The target was a single-stranded DNA-binding protein from Staphylococcaceae, possibly one domain of it: MLNKIVIVGRLTKDAQIFEKEDRKIATFCVATHRNYKDENGEIVCDYLFCKAFGKLASNIEKYTNQGTLVGITGQMRSRKYDKDGQTHFVTELYVSLIYI

The starting design was an 80-residue minibinder: SEFALNELLEWSDDILFWAKDFGDKELTRKIEKFMAELERLKKSGEELSDEKIDELYQTFFNIFDELEPMLIEWKEAKNQ

Co-folded model of the target and the binder:
């Protein structure tokens, strides 16, 4: 099965870094623009929640901050959870490569 | 295949550290079992199908999903 995504976008905020003893995990959100504007003339963005591990996480911490333009390849993963009697889906990008 | 196995071993070693630091014995055993399987596959020199490689990444991500809430709580406590 093929599950590959390639995006270019900007970090919405500085990445959240989970770090202890030089072991790092990064979570962050990337805004990517669509090629069109909505009915109010504003650029439409898609917001993609990303996770990165190991050396990828270290590079994200070191070389990115809010607004940094990045190219990302990875996989989309979704999972279900139940909250308040409703089934919810969350879909996140697990990073394979990042270009800063 | 060797790149994926090495990458998953690196990532798994990092989350093993966190599971042990948080004292979660069940998660620690799950990670150790996964890492043992990764080492076995690496040692065998077996060429892995794309489906098998994807399955290994899915297993890692499922384990991380169990760890992540504890990471979030730890970071929130640290920032207070």
């Amino acid at each position: 099965m093929l599950n590959k995504i390639v995006i270019v976008g900007r970090l919405t905020k500085d990445a959240q870094i989970f770090e202890k003893e030089d072991r790092k995990i990064a979570t962050f959100c990337v805004a990517t623009h669509r090629n069109y504007k909505d009915e109010n003339g504003e650029i439409v963005c898609d917001y993609l929640f990303c996770k990165a591990f190991g050396k990828l996480a270290s590079n994200i911490e070191k070389y990115t901050n809010q607004g940094t333009l990045v190219g990302i390849t990875g996989q989309m993963r979704s999972r279900k959870y139940d909250k308040d009697g409703q089934t919810h889906f969350v879909t996140e990008l697990y990073v394979s490569l990042i270009y800063i | 295949s060797e790149f994926a196995l090495n990458e998953l071993l690196e990532w798994s070693d990092d989350i093993l550290f966190w599971a042990k630091d948080f004292g979660d014995k069940e998660l620690t055993r799950k990670i150790e079992k996964f890492m043992a399987e990764l080492e076995r596959l690496k040692k065998s020199g077996e060429e892995l199908s794309d489906e098998k490689i994807d399955e290994l990444y899915q297993t890692f991500f499922n384990i991380f999903d169990e760890l992540e809430p504890m990471l979030i709580e730890w970071k929130e406590a640290k920032n207070q």

The site lay mostly on the target's strands, where aromatic Phe18, Phe53 and Tyr94 sat among positively charged Lys20, Arg23, Lys51, Arg77 and Arg79. The binder faced it with helices 1 and 3. Each trial mutated the incumbent, the best design so far. All structures and effects on binding were computed, not measured.

## Trial 1: D13E and I72S

The binder's Asp13, in helix 1, formed a salt bridge and a backbone hydrogen bond with target Arg23, while Ile72, in helix 3, rested against target Phe18. The double mutation came out behind in the prediction. No reliable pose emerged, but small, polar serine may have covered the aromatic ring poorly.

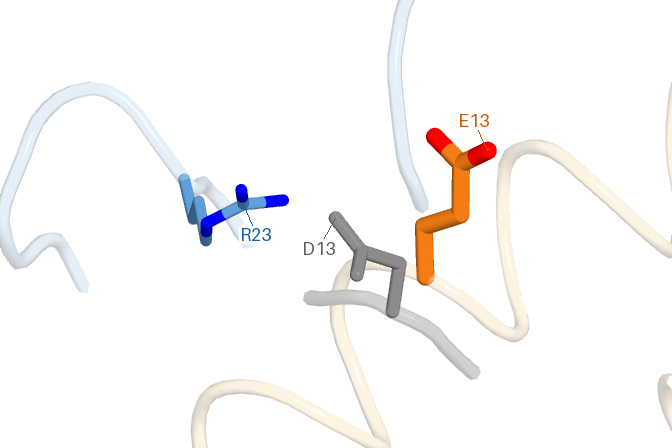
D13E beside target Arg23, with the old side chain in gray, the new one in orange and the target in blue. In every panel, a dashed line is a polar contact in that particular model; only those that persist from model to model count as bonds in the text.

## Trial 2: F17I and Q58M

Phe17 in helix 1 lay across target Lys20, Glu21 and Arg23, and Gln58 in helix 3 touched target Arg77. This variant scored below the incumbent. Its placement was uncertain, so the cost of losing a broad ring could not be separated from that of losing a polar amide.

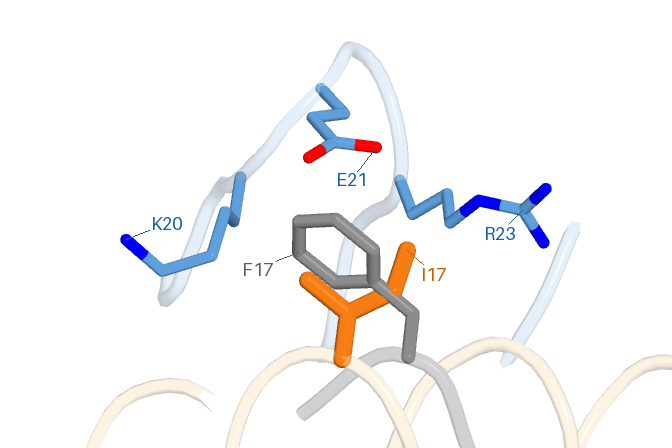
F17I with target Lys20, Glu21 and Arg23.

## Trial 3: E68H and K75Y

In helix 3, Glu68 paired with target Lys51 but sat near the like-charged target Glu92. Binder Lys75 touched target Gln16 and Phe18 and hydrogen-bonded to the backbone of Ile17. The mutations were predicted to be neutral and were not kept.

His68 hydrogen-bonded to target Arg79, and Tyr75 preserved the packing without the backbone bond. Relief from repulsion may have offset the lost salt bridge.

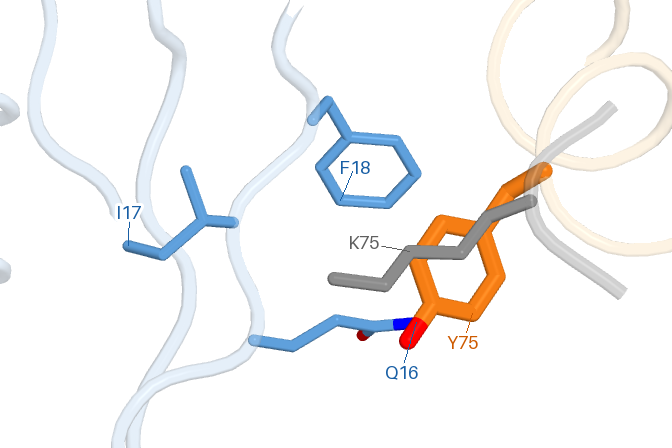
K75Y with target Gln16, Ile17 and Phe18.

## Trial 4: D14S and D65S

Asp14 in helix 1 formed a salt bridge with target Arg23. Asp65 in helix 3 did likewise with target Arg77 and Arg79, and hydrogen-bonded to Tyr94. Replacing both with serine was expected to hurt greatly. No dependable pose was found, plausibly because this basic surface had lost acidic partners on both helices.

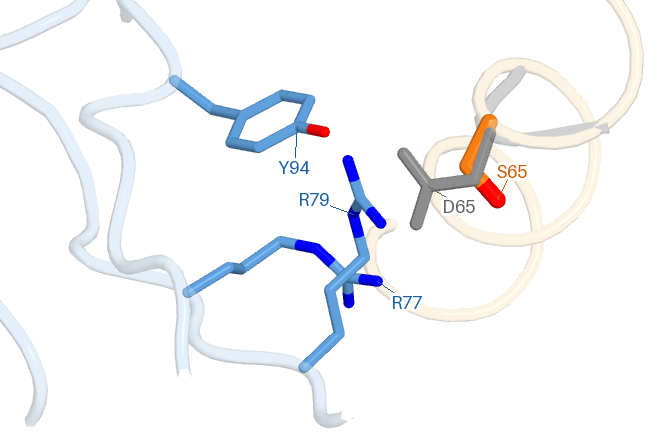
D65S, overlaid on the earlier design's pose, with target Arg77, Arg79 and Tyr94.

## Trial 5: D21E and D54N

Asp21 in helix 1 paired with target Lys20, and Asp54 in helix 3 hydrogen-bonded to target Gln75. The variant came out far ahead in the prediction and became the incumbent.

The binder's longer Glu21 kept the salt bridge and also lay against target Lys20, despite approaching the target's own Glu21. Asn54 had no stable partner. Elsewhere, binder Glu7, Trp11 and Asp14 gained contacts with target Ser96, Tyr94 and Gly54, respectively. Extra reach or the removal of a charge may have let the binder settle differently, but neither mutation was tested alone.

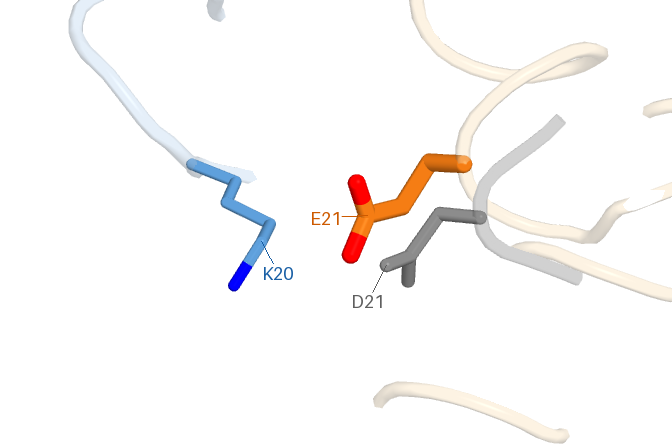
D21E beside target Lys20.

## Trial 6: D14E and F61V

Binder Asp14 bridged to target Arg23 and hydrogen-bonded to the backbone of Gly54. Phe61 in helix 3 leaned on target Gln75, Arg77 and Tyr94. The pair was predicted to be beneficial, and both mutations were carried forward.

Glu14 retained the salt bridge, pressed against target Arg23 and Gly54, and hydrogen-bonded to the backbone of Lys24, probably thanks to its extra methylene. Val61 still touched target Arg77 and Tyr94. That arginine lost its salt bridge to binder Asp65 but gained hydrogen bonds with Asn54 and packing with Tyr57.

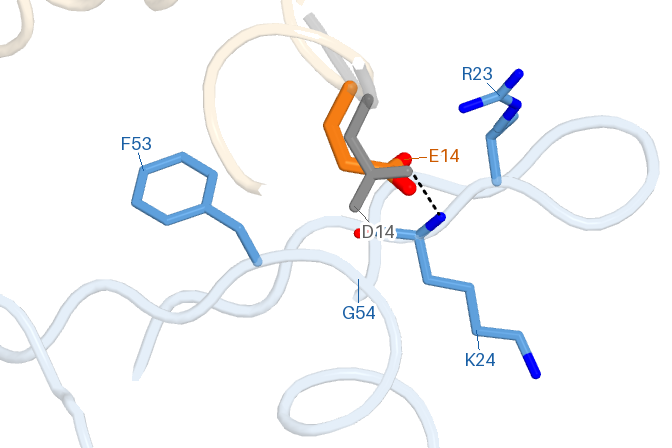
D14E with target Arg23, Lys24, Phe53 and Gly54.

## Trial 7: E51Q and M70Q

Neither Glu51 nor Met70, both in helix 3, made lasting contact with the target. The variant scored level with the incumbent, which stayed. The glutamines found no partners either, suggesting that these positions mattered little to the interface.

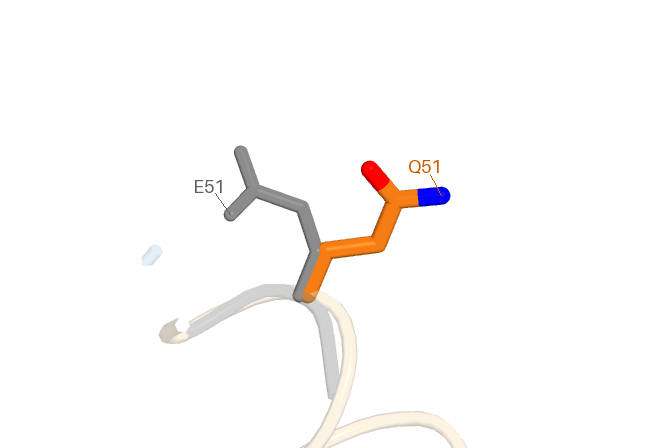
E51Q, with no target residue near enough to draw.

## Trial 8: E14T and L71N

Binder Glu14 engaged target Arg23, Lys24 and Gly54, while Leu71 in helix 3 sat against target Phe18. These mutations were predicted to be strongly deleterious. The binder could not be placed with confidence. Threonine lacks glutamate's charge and reach, and asparagine is a polar substitute for leucine, so either could have been responsible.

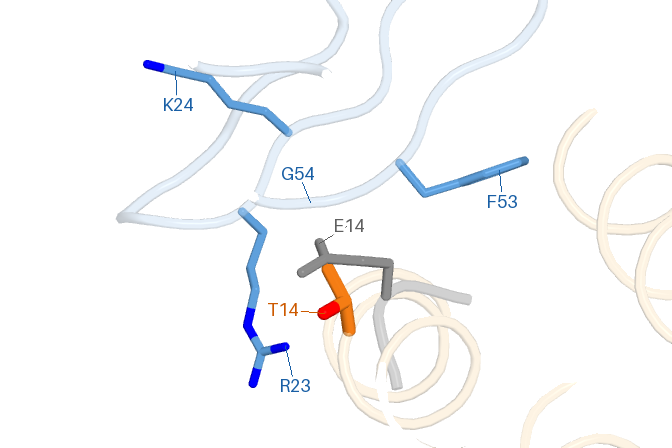
E14T, overlaid on the earlier design's pose, with target Arg23, Lys24, Phe53 and Gly54.

## Trial 9: D50F and F60Y

In helix 3, Asp50 hydrogen-bonded to the backbone of target Met1, and Phe60 contacted target Phe53 and Tyr94. The prediction put this variant behind the incumbent.

Tyr60 kept both aromatic neighbors, while Phe50 merely rested on target Met1. Binder Asn54 also lost its backbone bond with target Arg77. Trading a polar contact for a greasy one at position 50 may have been the cost.

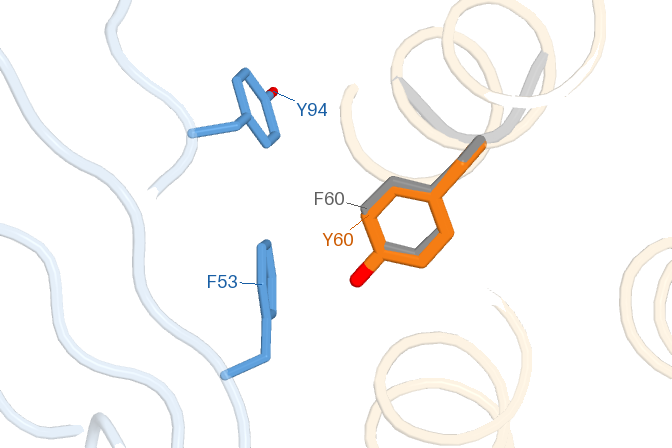
F60Y with target Phe53 and Tyr94.

## Trial 10: E7R and F64I

Glu7 in helix 1 hydrogen-bonded to target Ser96, and Phe64 in helix 3 nestled among target Ile25, Lys51, Phe53 and Tyr94. The result scored far below the incumbent.

Arg7 only grazed the serine, and Ile64 no longer reached target Ile25 or Tyr94. The smaller side chain probably underfilled the central patch, though adding a positive charge near a basic target may also have hurt.

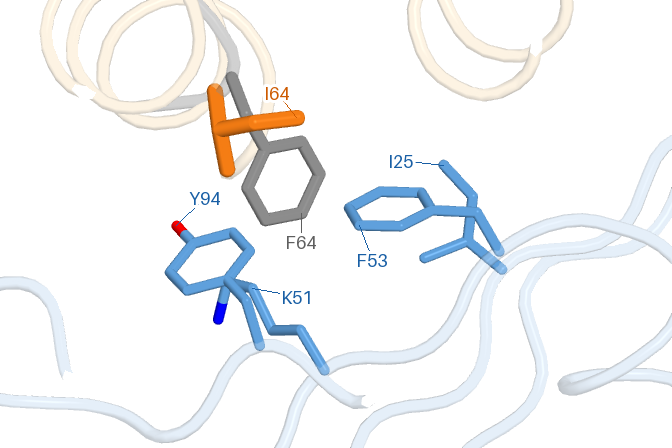
F64I with target Ile25, Lys51, Phe53 and Tyr94.

## Trial 11: N54K and L67F

Binder Asn54 hydrogen-bonded to target Arg77, and Leu67, further along helix 3, just brushed target Ile25. Together the mutations were expected to hurt badly.

Lys54 scarcely met the arginine, perhaps because like charges repel. Phe67 settled onto target Ile25 while binder Phe64 lost that contact, suggesting that the new ring crowded its neighbor.

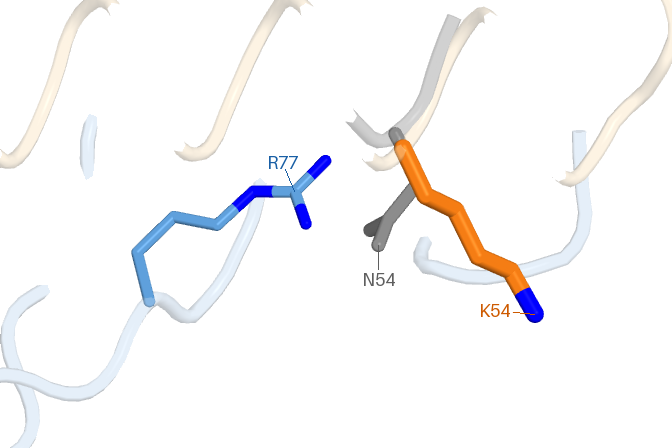
N54K beside target Arg77.

## Trial 12: F17W and F60Y

Binder Phe17 covered target Lys20, Glu21 and Arg23, and binder Phe60 met target Phe53 and Tyr94. The prediction was essentially unchanged, so the incumbent remained.

Both new rings kept the same partners, suggesting that another aromatic could serve at either position. Binder Asn54 lost its backbone bond here too, making that loss a weak explanation for trial 9.

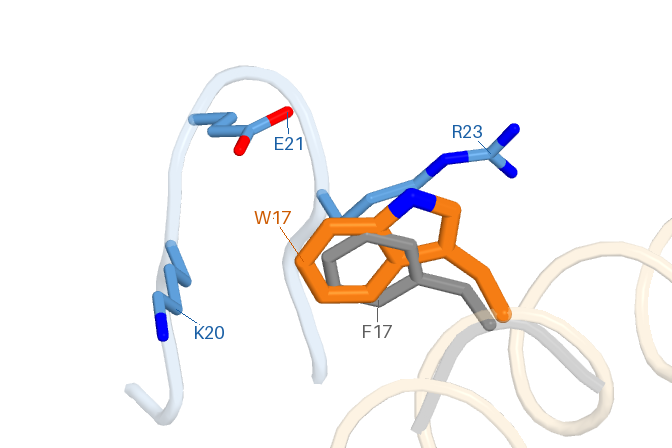
F17W with target Lys20, Glu21 and Arg23.

## Trial 13: F60Y and L67Q

Binder Phe60 lay against target Phe53 and Tyr94, whereas binder Leu67 made only glancing contact with target Ile25. This combination came out far behind in the prediction.

Tyr60 kept only target Phe53, and Gln67 still skimmed target Ile25, modest changes that hardly explained the drop. Since F60Y had been tolerated in trial 12, polar glutamine may have disturbed the binder's own hydrophobic packing.

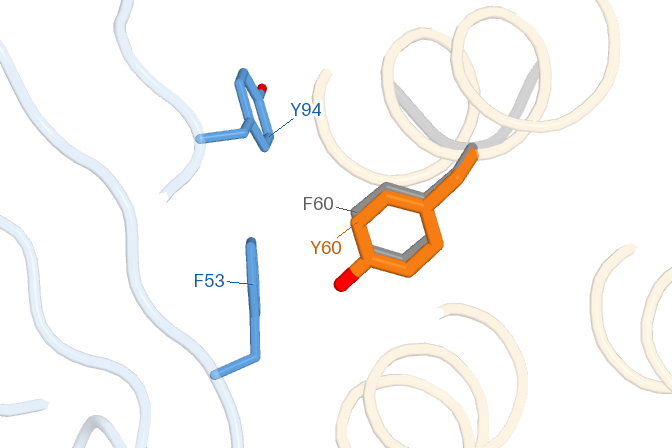
F60Y beside target Phe53 and Tyr94.

## Trial 14: E10L and E68N

Glu10 in helix 1 had no regular target partner, while binder Glu68 formed a salt bridge with target Lys51. The pair was predicted to be deleterious.

Leu10 remained unengaged, Asn68 hardly reached the lysine, and binder Ile72 left target Phe18. Unlike histidine in trial 3, asparagine gained no hydrogen bond in place of the salt bridge, which may explain the difference.

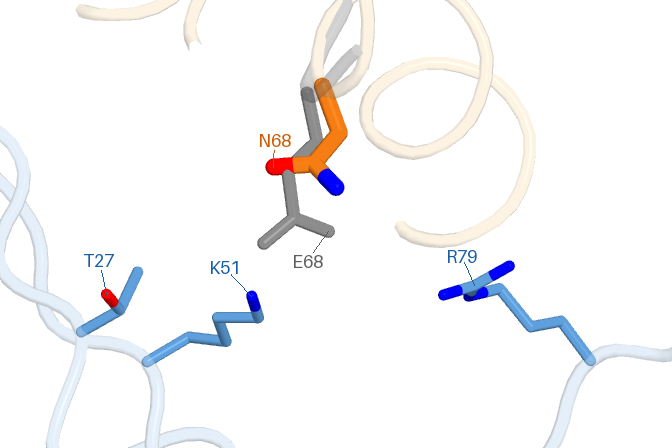
E68N with target Thr27, Lys51 and Arg79.

## Trial 15: E14Y and K75R

Binder Glu14 held target Arg23 and the Lys24 backbone, and binder Lys75 contacted target Gln16, Ile17 and Phe18. The variant scored below the incumbent.

Tyr14 and Arg75 kept the packing but lost the polar bonds. Position 75 had given up its backbone bond in neutral trial 3, so the missing acid at position 14 seemed the likelier cause.

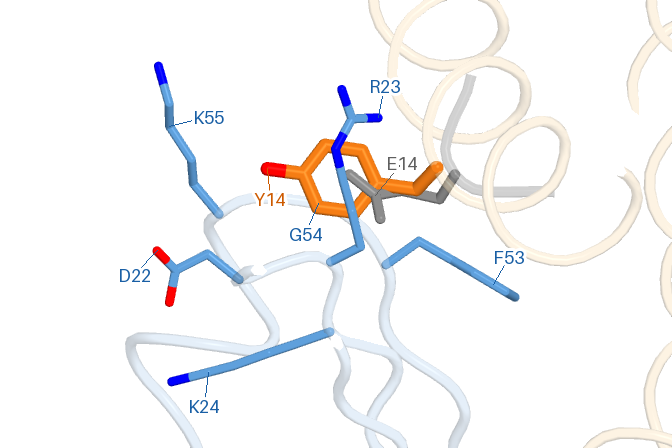
E14Y with nearby target residues, including Arg23, Lys24, Phe53 and Gly54.

## Trial 16: E21D and V61F

These mutations restored starting residues. Binder Glu21 had paired with target Lys20, and binder Val61 had touched target Arg77 and Tyr94. The reversal was predicted to be neutral and was not adopted.

Asp21 kept its salt bridge, and Phe61 regained target Gln75. Target Arg77 switched from binder Asn54 and Tyr57 back to Asp65. This hinted that D54N and D14E had mattered more than their companion mutations, although opposing effects could have canceled here.

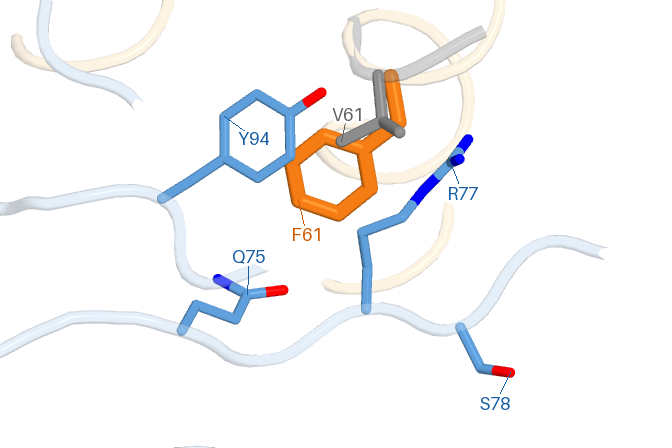
V61F with target Gln75, Arg77, Ser78 and Tyr94.

## What this target wants

The best design came from trial 6, carried D14E, D21E, D54N and F61V, and finished far ahead of the start in the prediction: SEFALNELLEWSDEILFWAKEFGDKELTRKIEKFMAELERLKKSGEELSDEKINELYQTFVNIFDELEPMLIEWKEAKNQ

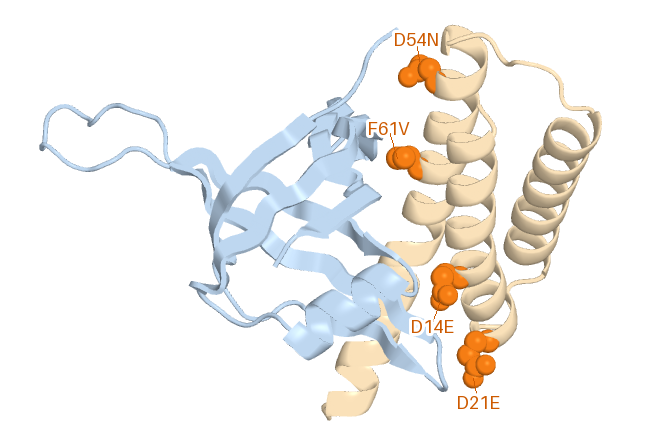
The final complex, with the target in pale blue, the binder in pale orange and the mutated side chains as orange spheres.

The predictions favored a hydrophobic center. Binder Trp11, Phe60 and Phe64 covered target Phe53 and Tyr94, while binder Trp18, Leu71 and Ile72 covered target Phe18. Around it, they favored acids facing the target's basic residues: binder positions 13 and 14 at Arg23, 21 at Lys20, 65 at Arg79 and 68 at Lys51. Glutamate at 14 and neutral asparagine at 54 were the best-supported changes, though mutations always came in pairs.

There appeared to be room for either acid at 21, valine or phenylalanine at 61, and phenylalanine or tryptophan at 17. The predictions disfavored variants that removed the acid at 14, put positive charges at 7 or 54, placed a bulky ring at 50, swapped the rings at 17 or 64 for isoleucine, replaced Leu67 with something larger or polar, or made 71 or 72 polar.